# Fitting a minibinder to a DUF1844 protein

How can a small helical protein cover greasy side chains while satisfying the charges and backbone groups beside them? That is the problem posed by this site on a bacterial DUF1844 domain-containing protein.

Target sequence: MADETTGADEQSGISFAAFVLSLAHTAAVHFGDIPDPVSGEKGEMNLPAAAQMIDILMLIAEKTKGNLTAEERQMLDSVLYELRLRFVDATRSTPPSSEPKSRIIIP

Starting 71-residue binder: NKMSKKEKELIKKAMAGFLELHRKAMMKELKKILEANDDEEEKEKAVKYYEKKYEDMMKDFEKLFEKFFDN

Predicted structure:
Amino acid sequence: MADETTGADEQSGISFAAFVLSLAHTAAVHFGDIPDPVSGEKGEMNLPAAAQMIDILMLIAEKTKGNLTAEERQMLDSVLYELRLRFVDATRSTPPSSEPKSRIIIP
Amino acid sequence: NKMSKKEKELIKKAMAGFLELHRKAMMKELKKILEANDDEEEKEKAVKYYEKKYEDMMKDFEKLFEKFFDN
Repeated sequence: MADETTGADEQSGISFAAFVLSLAHTAAVHFGDIPDPVSGEKGEMNLPAAAQMIDILMLIAEKTKGNLTAEERQMLDSVLYELRLRFVDATRSTPPSSEPKSRIIIP
Repeated sequence: NKMSKKEKELIKKAMAGFLELHRKAMMKELKKILEANDDEEEKEKAVKYYEKKYEDMMKDFEKLFEKFFDN
């Protein structure tokens, strides 16, 4: 007998993996590593937005413990590892600040 | 662990963003079909097909949210 099923064959909609990959894609757009799917162009790095996507993925990992297949868990862990590594790299490569800010506005 | 209201809203916003991206892709595909086809019956079938596909996707996300984040 061919072992064709993982029990997910009946699922014809959005998979958990597809959802995770879409969030990873959004994070990569915020890093400026891939083009924005709407504009088709790479944007400037937006670390706060990238961090927010990583936080969402970490929340998902926490709340799905025990509820994922081995493949889903391994893919989620790999995505998180790569994104967190990329975030660390981005913070090391932060361009030098050329404009002072945090000016206190006092009359 | 309990999810705060803010954390639940973040997950729902991420799901909505994914839905919107797919809606745009479906509308692009539908537009191509409508422009390439003169048969009104075929056009109506295409519209209904993508409407159902989007509704099914919304239901899938509701199930995914309930399964992983509301229990």

All structures and binding effects here are computed, and none has been tested experimentally. Each candidate alters the working design, the best so far, and is discarded unless stated otherwise. Residues are the binder's unless marked as the target's.

## Candidate 1

Phe68, in helix 2, has no reliable contacts because the starting design cannot be placed confidently. How does the F68Y variant bind by comparison?

Result: It is predicted to bind more tightly and becomes the working design. Tyr68 rests against target Phe16 and Leu68 and hydrogen-bonds to target Glu72. Tyrosine probably suits this spot by pairing a ring with a polar tip.

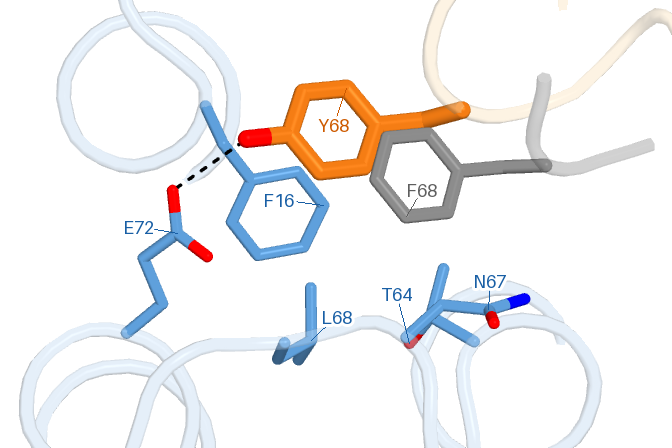
F68Y, with the old side chain gray, the new one orange, and target Phe16, Leu68 and Glu72 blue. Dashes in these pictures mark polar contacts in a single prediction; only those that persist from model to model count as bonds in the text.

## Candidate 2

Lys2's backbone hydrogen-bonds to target Lys63. In helix 1, Leu10 contacts target Ile56, and Lys28 hydrogen-bonds to the backbone of target Val38 and Ser39. Would K2W, L10E and K28T strengthen the grip?

Result: No, the modeled grip weakens greatly, and the placement becomes uncertain. A charge beside isoleucine or threonine's shorter reach could be responsible.

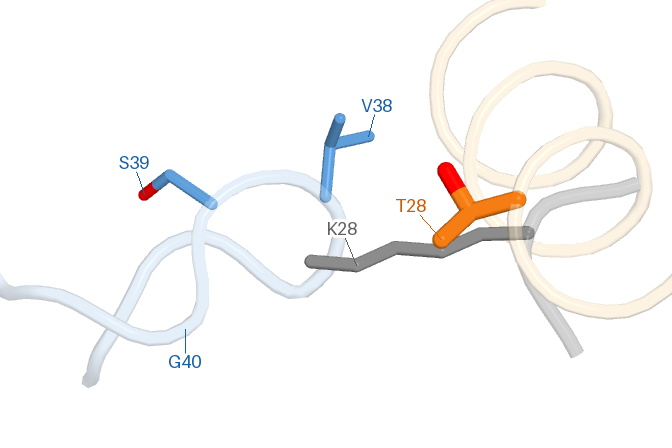
K28T beside target Val38, Ser39 and Gly40.

## Candidate 3

Ile11 contacts target Leu59 and Ile60, Met57 grazes target Ile14, and Tyr68 meets target Phe16, Leu68 and Glu72. Is binding preserved, improved or reduced following I11Y, M57W and Y68K?

Result: Predicted binding is sharply reduced. Losing the ring at 68 may hurt, as may the added bulk elsewhere.

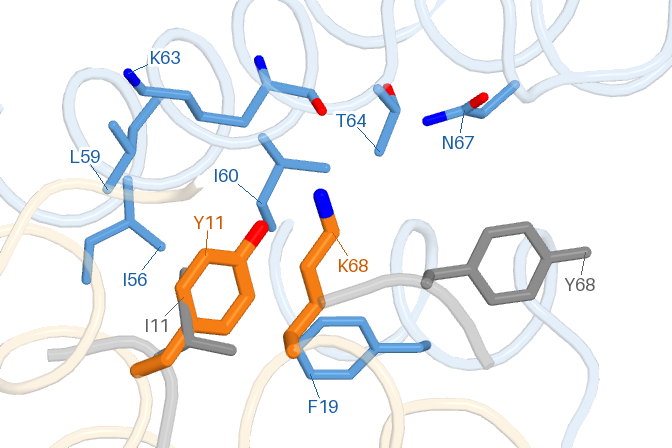
Y68K and I11Y overlaid on the earlier pose, with target Leu59, Ile60 and Thr64.

## Candidate 4

Leu10 touches target Ile56, loop residue Asp39 has no lasting contact, and Leu64 in helix 2 meets target Ile14 and Phe19. Do L10I, D39S and L64I damage the interface?

Result: Yes, binding is expected to suffer. Isoleucine branches nearer the backbone than leucine and may fit differently, but no single substitution can be blamed.

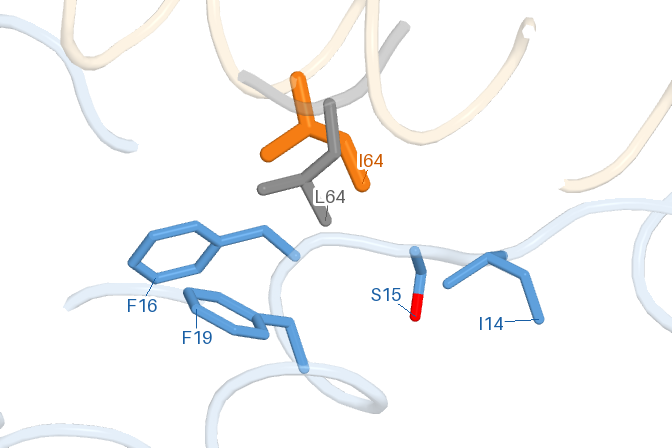
L64I beside target Ile14, Ser15, Phe16 and Phe19.

## Candidate 5

Met3, in the opening loop, lies against target Lys63. How does the M3H variant fare?

Result: It fares far worse in the prediction. Flexible methionine may follow lysine's hydrocarbon stem better than a polar ring can.

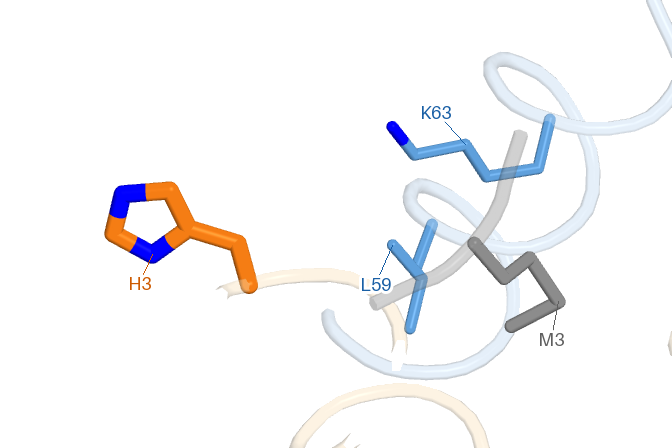
M3H overlaid on the earlier pose, with target Leu59 and Lys63.

## Candidate 6

Leu10 meets target Ile56, while Leu64 covers target Ile14 and Phe19. Do L10F and L64Y make the binder stickier?

Result: No, it is predicted to be much less sticky. Either ring may be too bulky for the space leucine occupies.

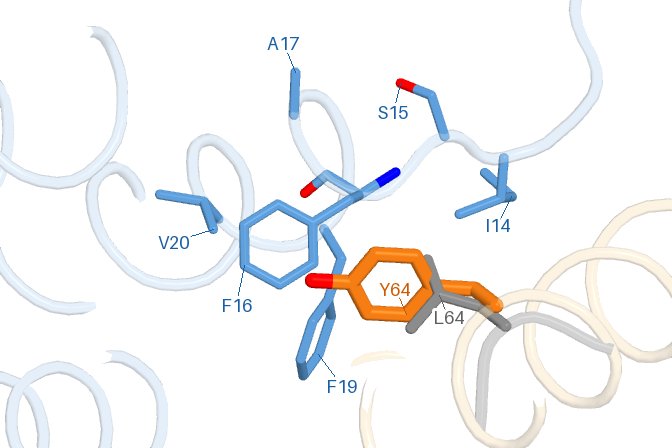
L64Y overlaid on the earlier pose, with target Ile14, Phe16 and Phe19.

## Candidate 7

Leu64 sits against target Ile14 and Phe19. How does the L64A variant bind compared with the working design?

Result: It is computed to bind far more weakly. Alanine probably leaves this hydrophobic patch poorly covered.

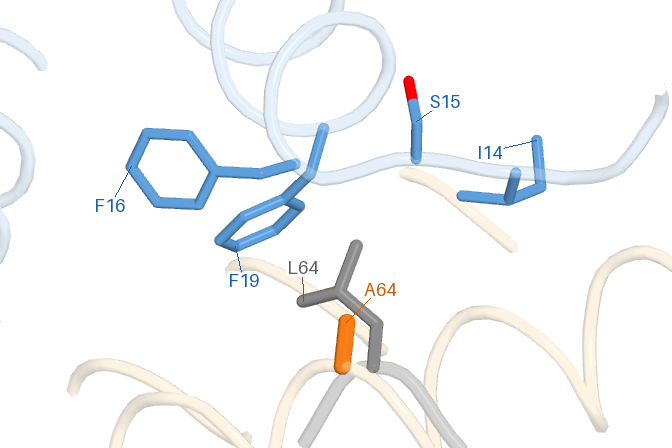
L64A beside target Ile14 and Phe19.

## Candidate 8

Ala14, in helix 1, touches target Ile56. Would A14L strengthen the grip?

Result: No, it weakens the predicted grip. No dependable structure emerges, but leucine may crowd a spot where the helices approach closely.

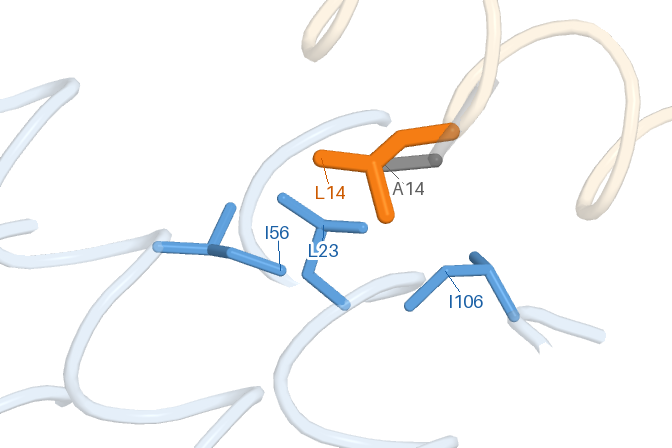
A14L beside target Leu23, Ile56 and Ile106.

## Candidate 9

Asn1 brushes target Glu62 and Lys63, Ala14 touches target Ile56, and Lys28 bonds to the backbone of target Val38 and Ser39. Do N1Q, A14F and K28L preserve, improve or reduce binding?

Result: Modeled binding is greatly reduced. Crowding at 14 would agree with candidate 8, although leucine also cannot supply Lys28's side-chain hydrogen bonds.

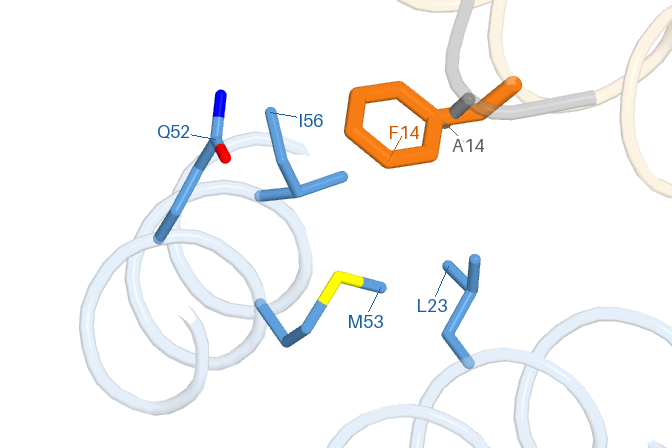
A14F beside target Leu23, Gln52, Met53 and Ile56.

## Candidate 10

Asn71, at the binder's tail, only skims target Asn67. Does N71D damage the interface?

Result: No, predicted binding holds about level, and the working design keeps Asn71. Asp71 finds no steady partner, while Met3 gains contact with target Leu59. The lost contact apparently matters little.

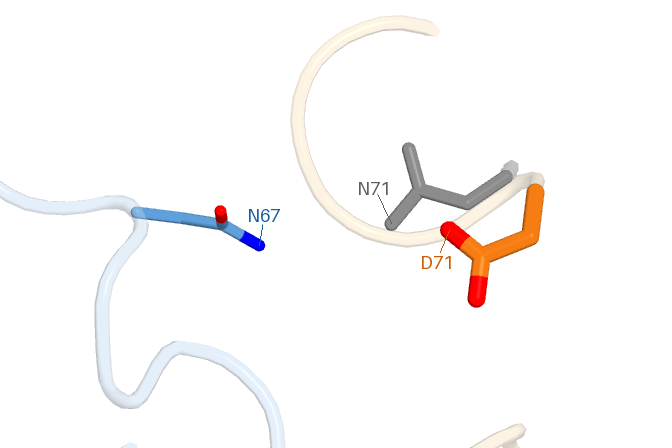
N71D beside target Asn67.

## Candidate 11

Phe61, in helix 2, presses against target Ile14 and Phe19. How does the F61Y variant fare?

Result: It is predicted to fare worse. The added hydroxyl may lack room or a hydrogen-bond partner among these nonpolar neighbors.

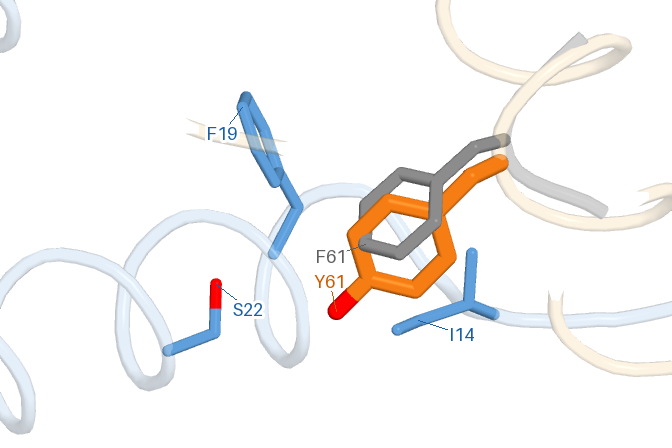
F61Y beside target Ile14, Phe19 and Ser22.

## Candidate 12

Ile11, in helix 1, nestles against target Leu59 and Ile60. Does I11F make the binder stickier?

Result: No, it is modeled as far less sticky. A broad ring probably fits poorly here, consistent with candidate 3, which includes tyrosine at this position.

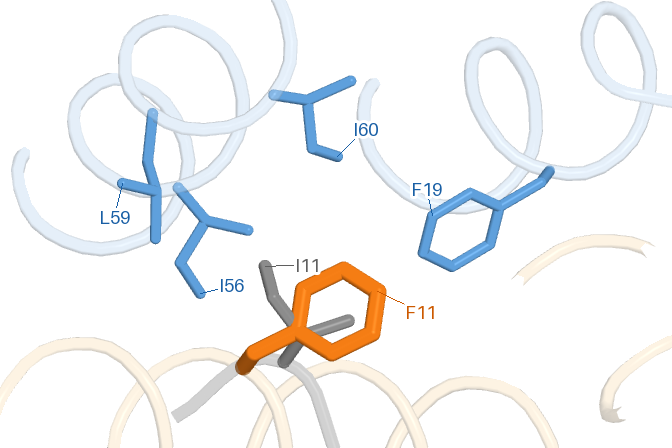
I11F beside target Phe19, Ile56, Leu59 and Ile60.

## Candidate 13

Along helix 1, Met15 contacts target Phe19 and Phe18 contacts target Ser22. How does binding compare after M15V and F18Y?

Result: It is predicted to be much weaker. Valine has less reach and suits helices less well, while tyrosine may bury a hydroxyl. Their effects cannot be separated.

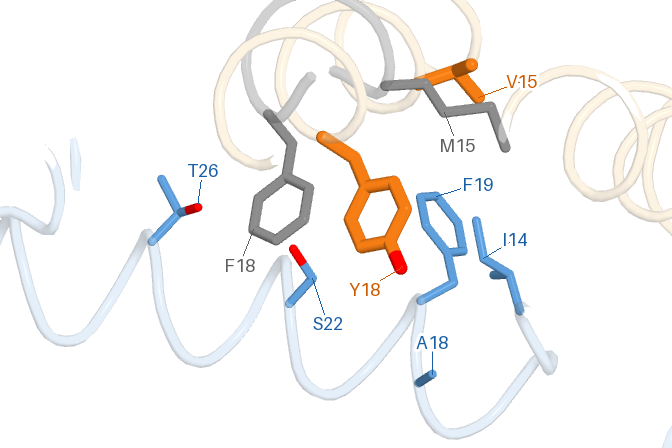
F18Y and M15V beside target Phe19 and Ser22.

## Candidate 14

Leu21 grazes target Val38, and Phe69 in helix 2 sits among target Phe19, Ile60 and Thr64. Would L21I and F69A strengthen the grip?

Result: No, the computed grip is far weaker. Removing the large ring is the likelier cause, though neither substitution is tried alone.

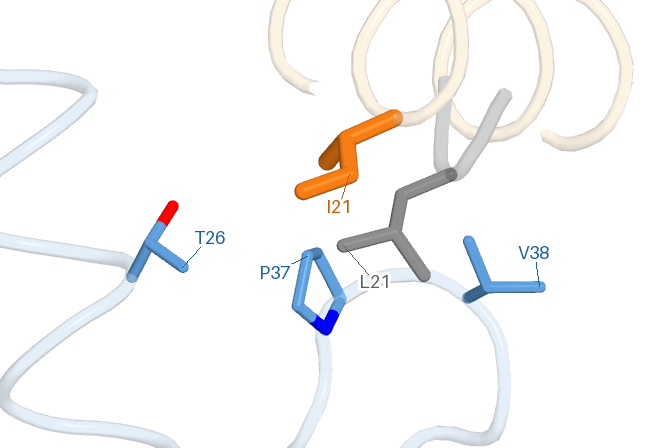
L21I beside target Thr26, Pro37 and Val38.

## Candidate 15

Glu7 touches target Leu59 and forms a salt bridge with target Lys63. Asp60 lies against target Gly13 and Ile14, hydrogen-bonding to the latter's backbone, and Leu64 meets target Ile14 and Phe19. Is binding preserved, improved or reduced following E7I, D60L and L64S?

Result: Predicted binding is severely reduced. Erasing polar links and putting serine on a greasy patch could both contribute.

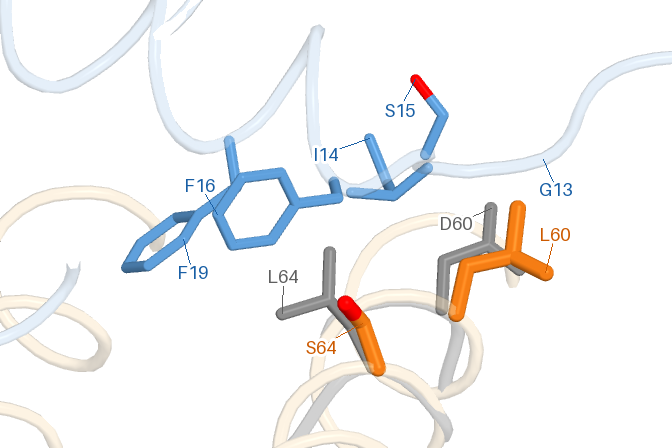
D60L and L64S overlaid on the earlier pose, with target Gly13, Ile14 and Phe19.

## Candidate 16

Ala25, in helix 1, touches Pro37 in a target loop. Does A25L damage the interface?

Result: No, binding is expected to benefit greatly, and A25L joins the working design. Leu25 rests against target Val38, suggesting that the longer side chain covers the loop's nonpolar surface better.

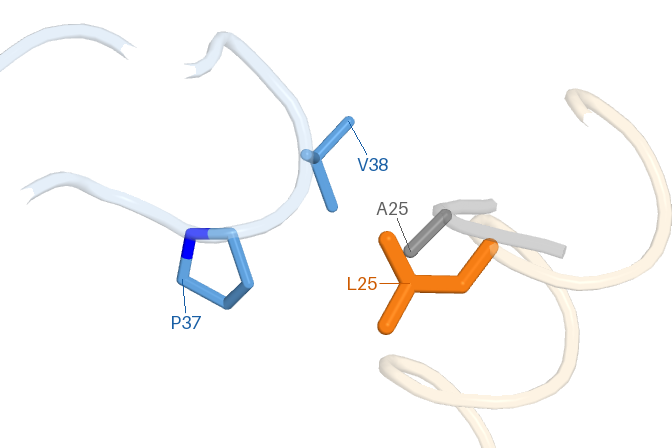
A25L beside target Pro37 and Val38.

## Candidate 17

Glu7 contacts target Leu59 and pairs with target Lys63. Tyr68 meets target Phe16, Thr64 and Leu68 and hydrogen-bonds to target Glu72. How does the variant with E7K and Y68S fare?

Result: It fares far worse in the model. Lys7 may repel target Lys63, and serine has neither tyrosine's ring nor its reach.

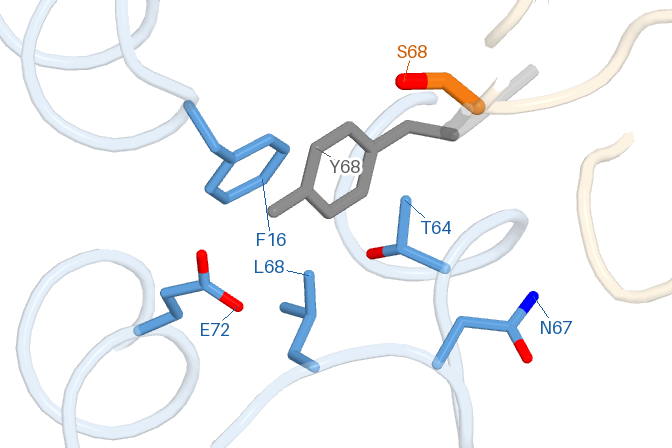
Y68S overlaid on the earlier pose, with target Phe16, Leu68 and Glu72.

## Candidate 18

Lys12 in helix 1 and Asp56 in helix 2 have no lasting target contacts, while Leu64 touches target Ile14 and Phe19. Do K12L, D56N and L64I make the binder stickier?

Result: Yes, it is predicted to be stickier, and all three are kept. Ile64 meets target Ile14 and Ser15, while Leu12 and Asn56 remain without steady partners. Phe18 gains contact with target Phe19, Phe69 reaches target Lys63, and Tyr68 adds a backbone hydrogen bond with target Asn67, but Ile11 loses target Ile60.

The interface may be settling differently. Since L64I also appears in candidate 4, the accompanying substitutions probably matter.

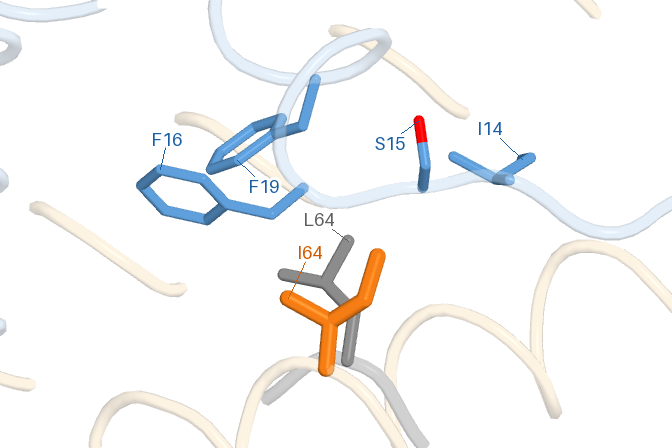
L64I beside target Ile14, Ser15, Phe16 and Phe19.

## Candidate 19

In helix 2, Glu41 has no steady target partner, and Phe61 contacts target Ile14 and Phe19. How does the variant with E41K and F61M bind by comparison?

Result: It is predicted to bind more tightly, and both are kept. Met61 retains target Phe19, Lys41 makes no lasting contact, and Ala14 loses a contact with target Phe19. Flexible methionine may fit more easily, but the contacts do not explain the gain.

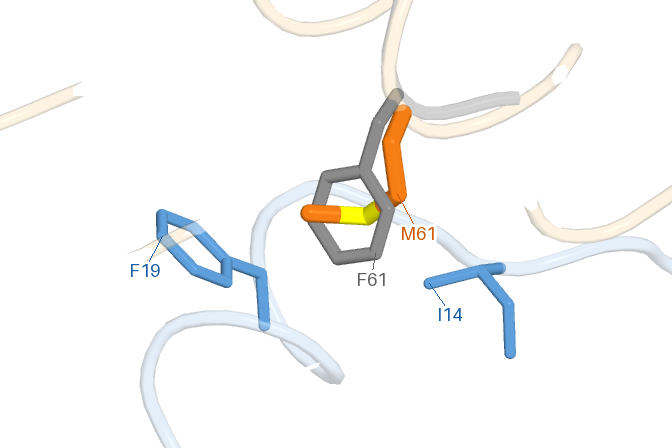
F61M beside target Ile14 and Phe19.

## What does this target want from a binder?

Candidate 19 is the best overall, with a confidently modeled interface and far better predicted binding than the start. It carries K12L, A25L, E41K, D56N, F61M, L64I and F68Y.

Final sequence: NKMSKKEKELILKAMAGFLELHRKLMMKELKKILEANDDEKEKEKAVKYYEKKYENMMKDMEKIFEKYFDN

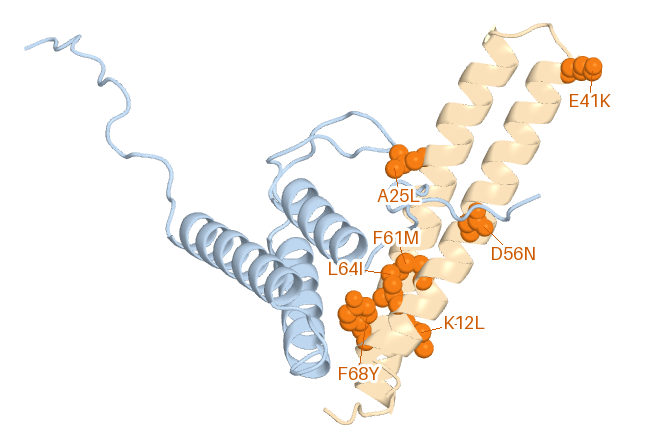
The final complex, with the target pale blue, the binder pale orange and substituted side chains as orange spheres.

The predictions favor a closely fitted hydrophobic core. Leu10, Ile11 and Phe69 cover the target helix around Leu59 and Ile60, while Met15, Phe18, Met61 and Ile64 cover the target's stretch from Ile14 to Phe19. The best-supported additions are tyrosine at 68, bonding to target Glu72, and leucine at 25, against target Pro37 and Val38.

Around that core, they favor keeping Met3 and, on evidence from combined substitutions only, Glu7 opposite target Lys63 and the hydrogen bonds from Lys28 and Asp60 to the target backbone. Position 14 appears to need a small side chain, 61 a nonpolar one, and 64 a medium aliphatic one. The predictions argue against rings at 11, bulk at 14, tyrosine at 61 and alanine at 64.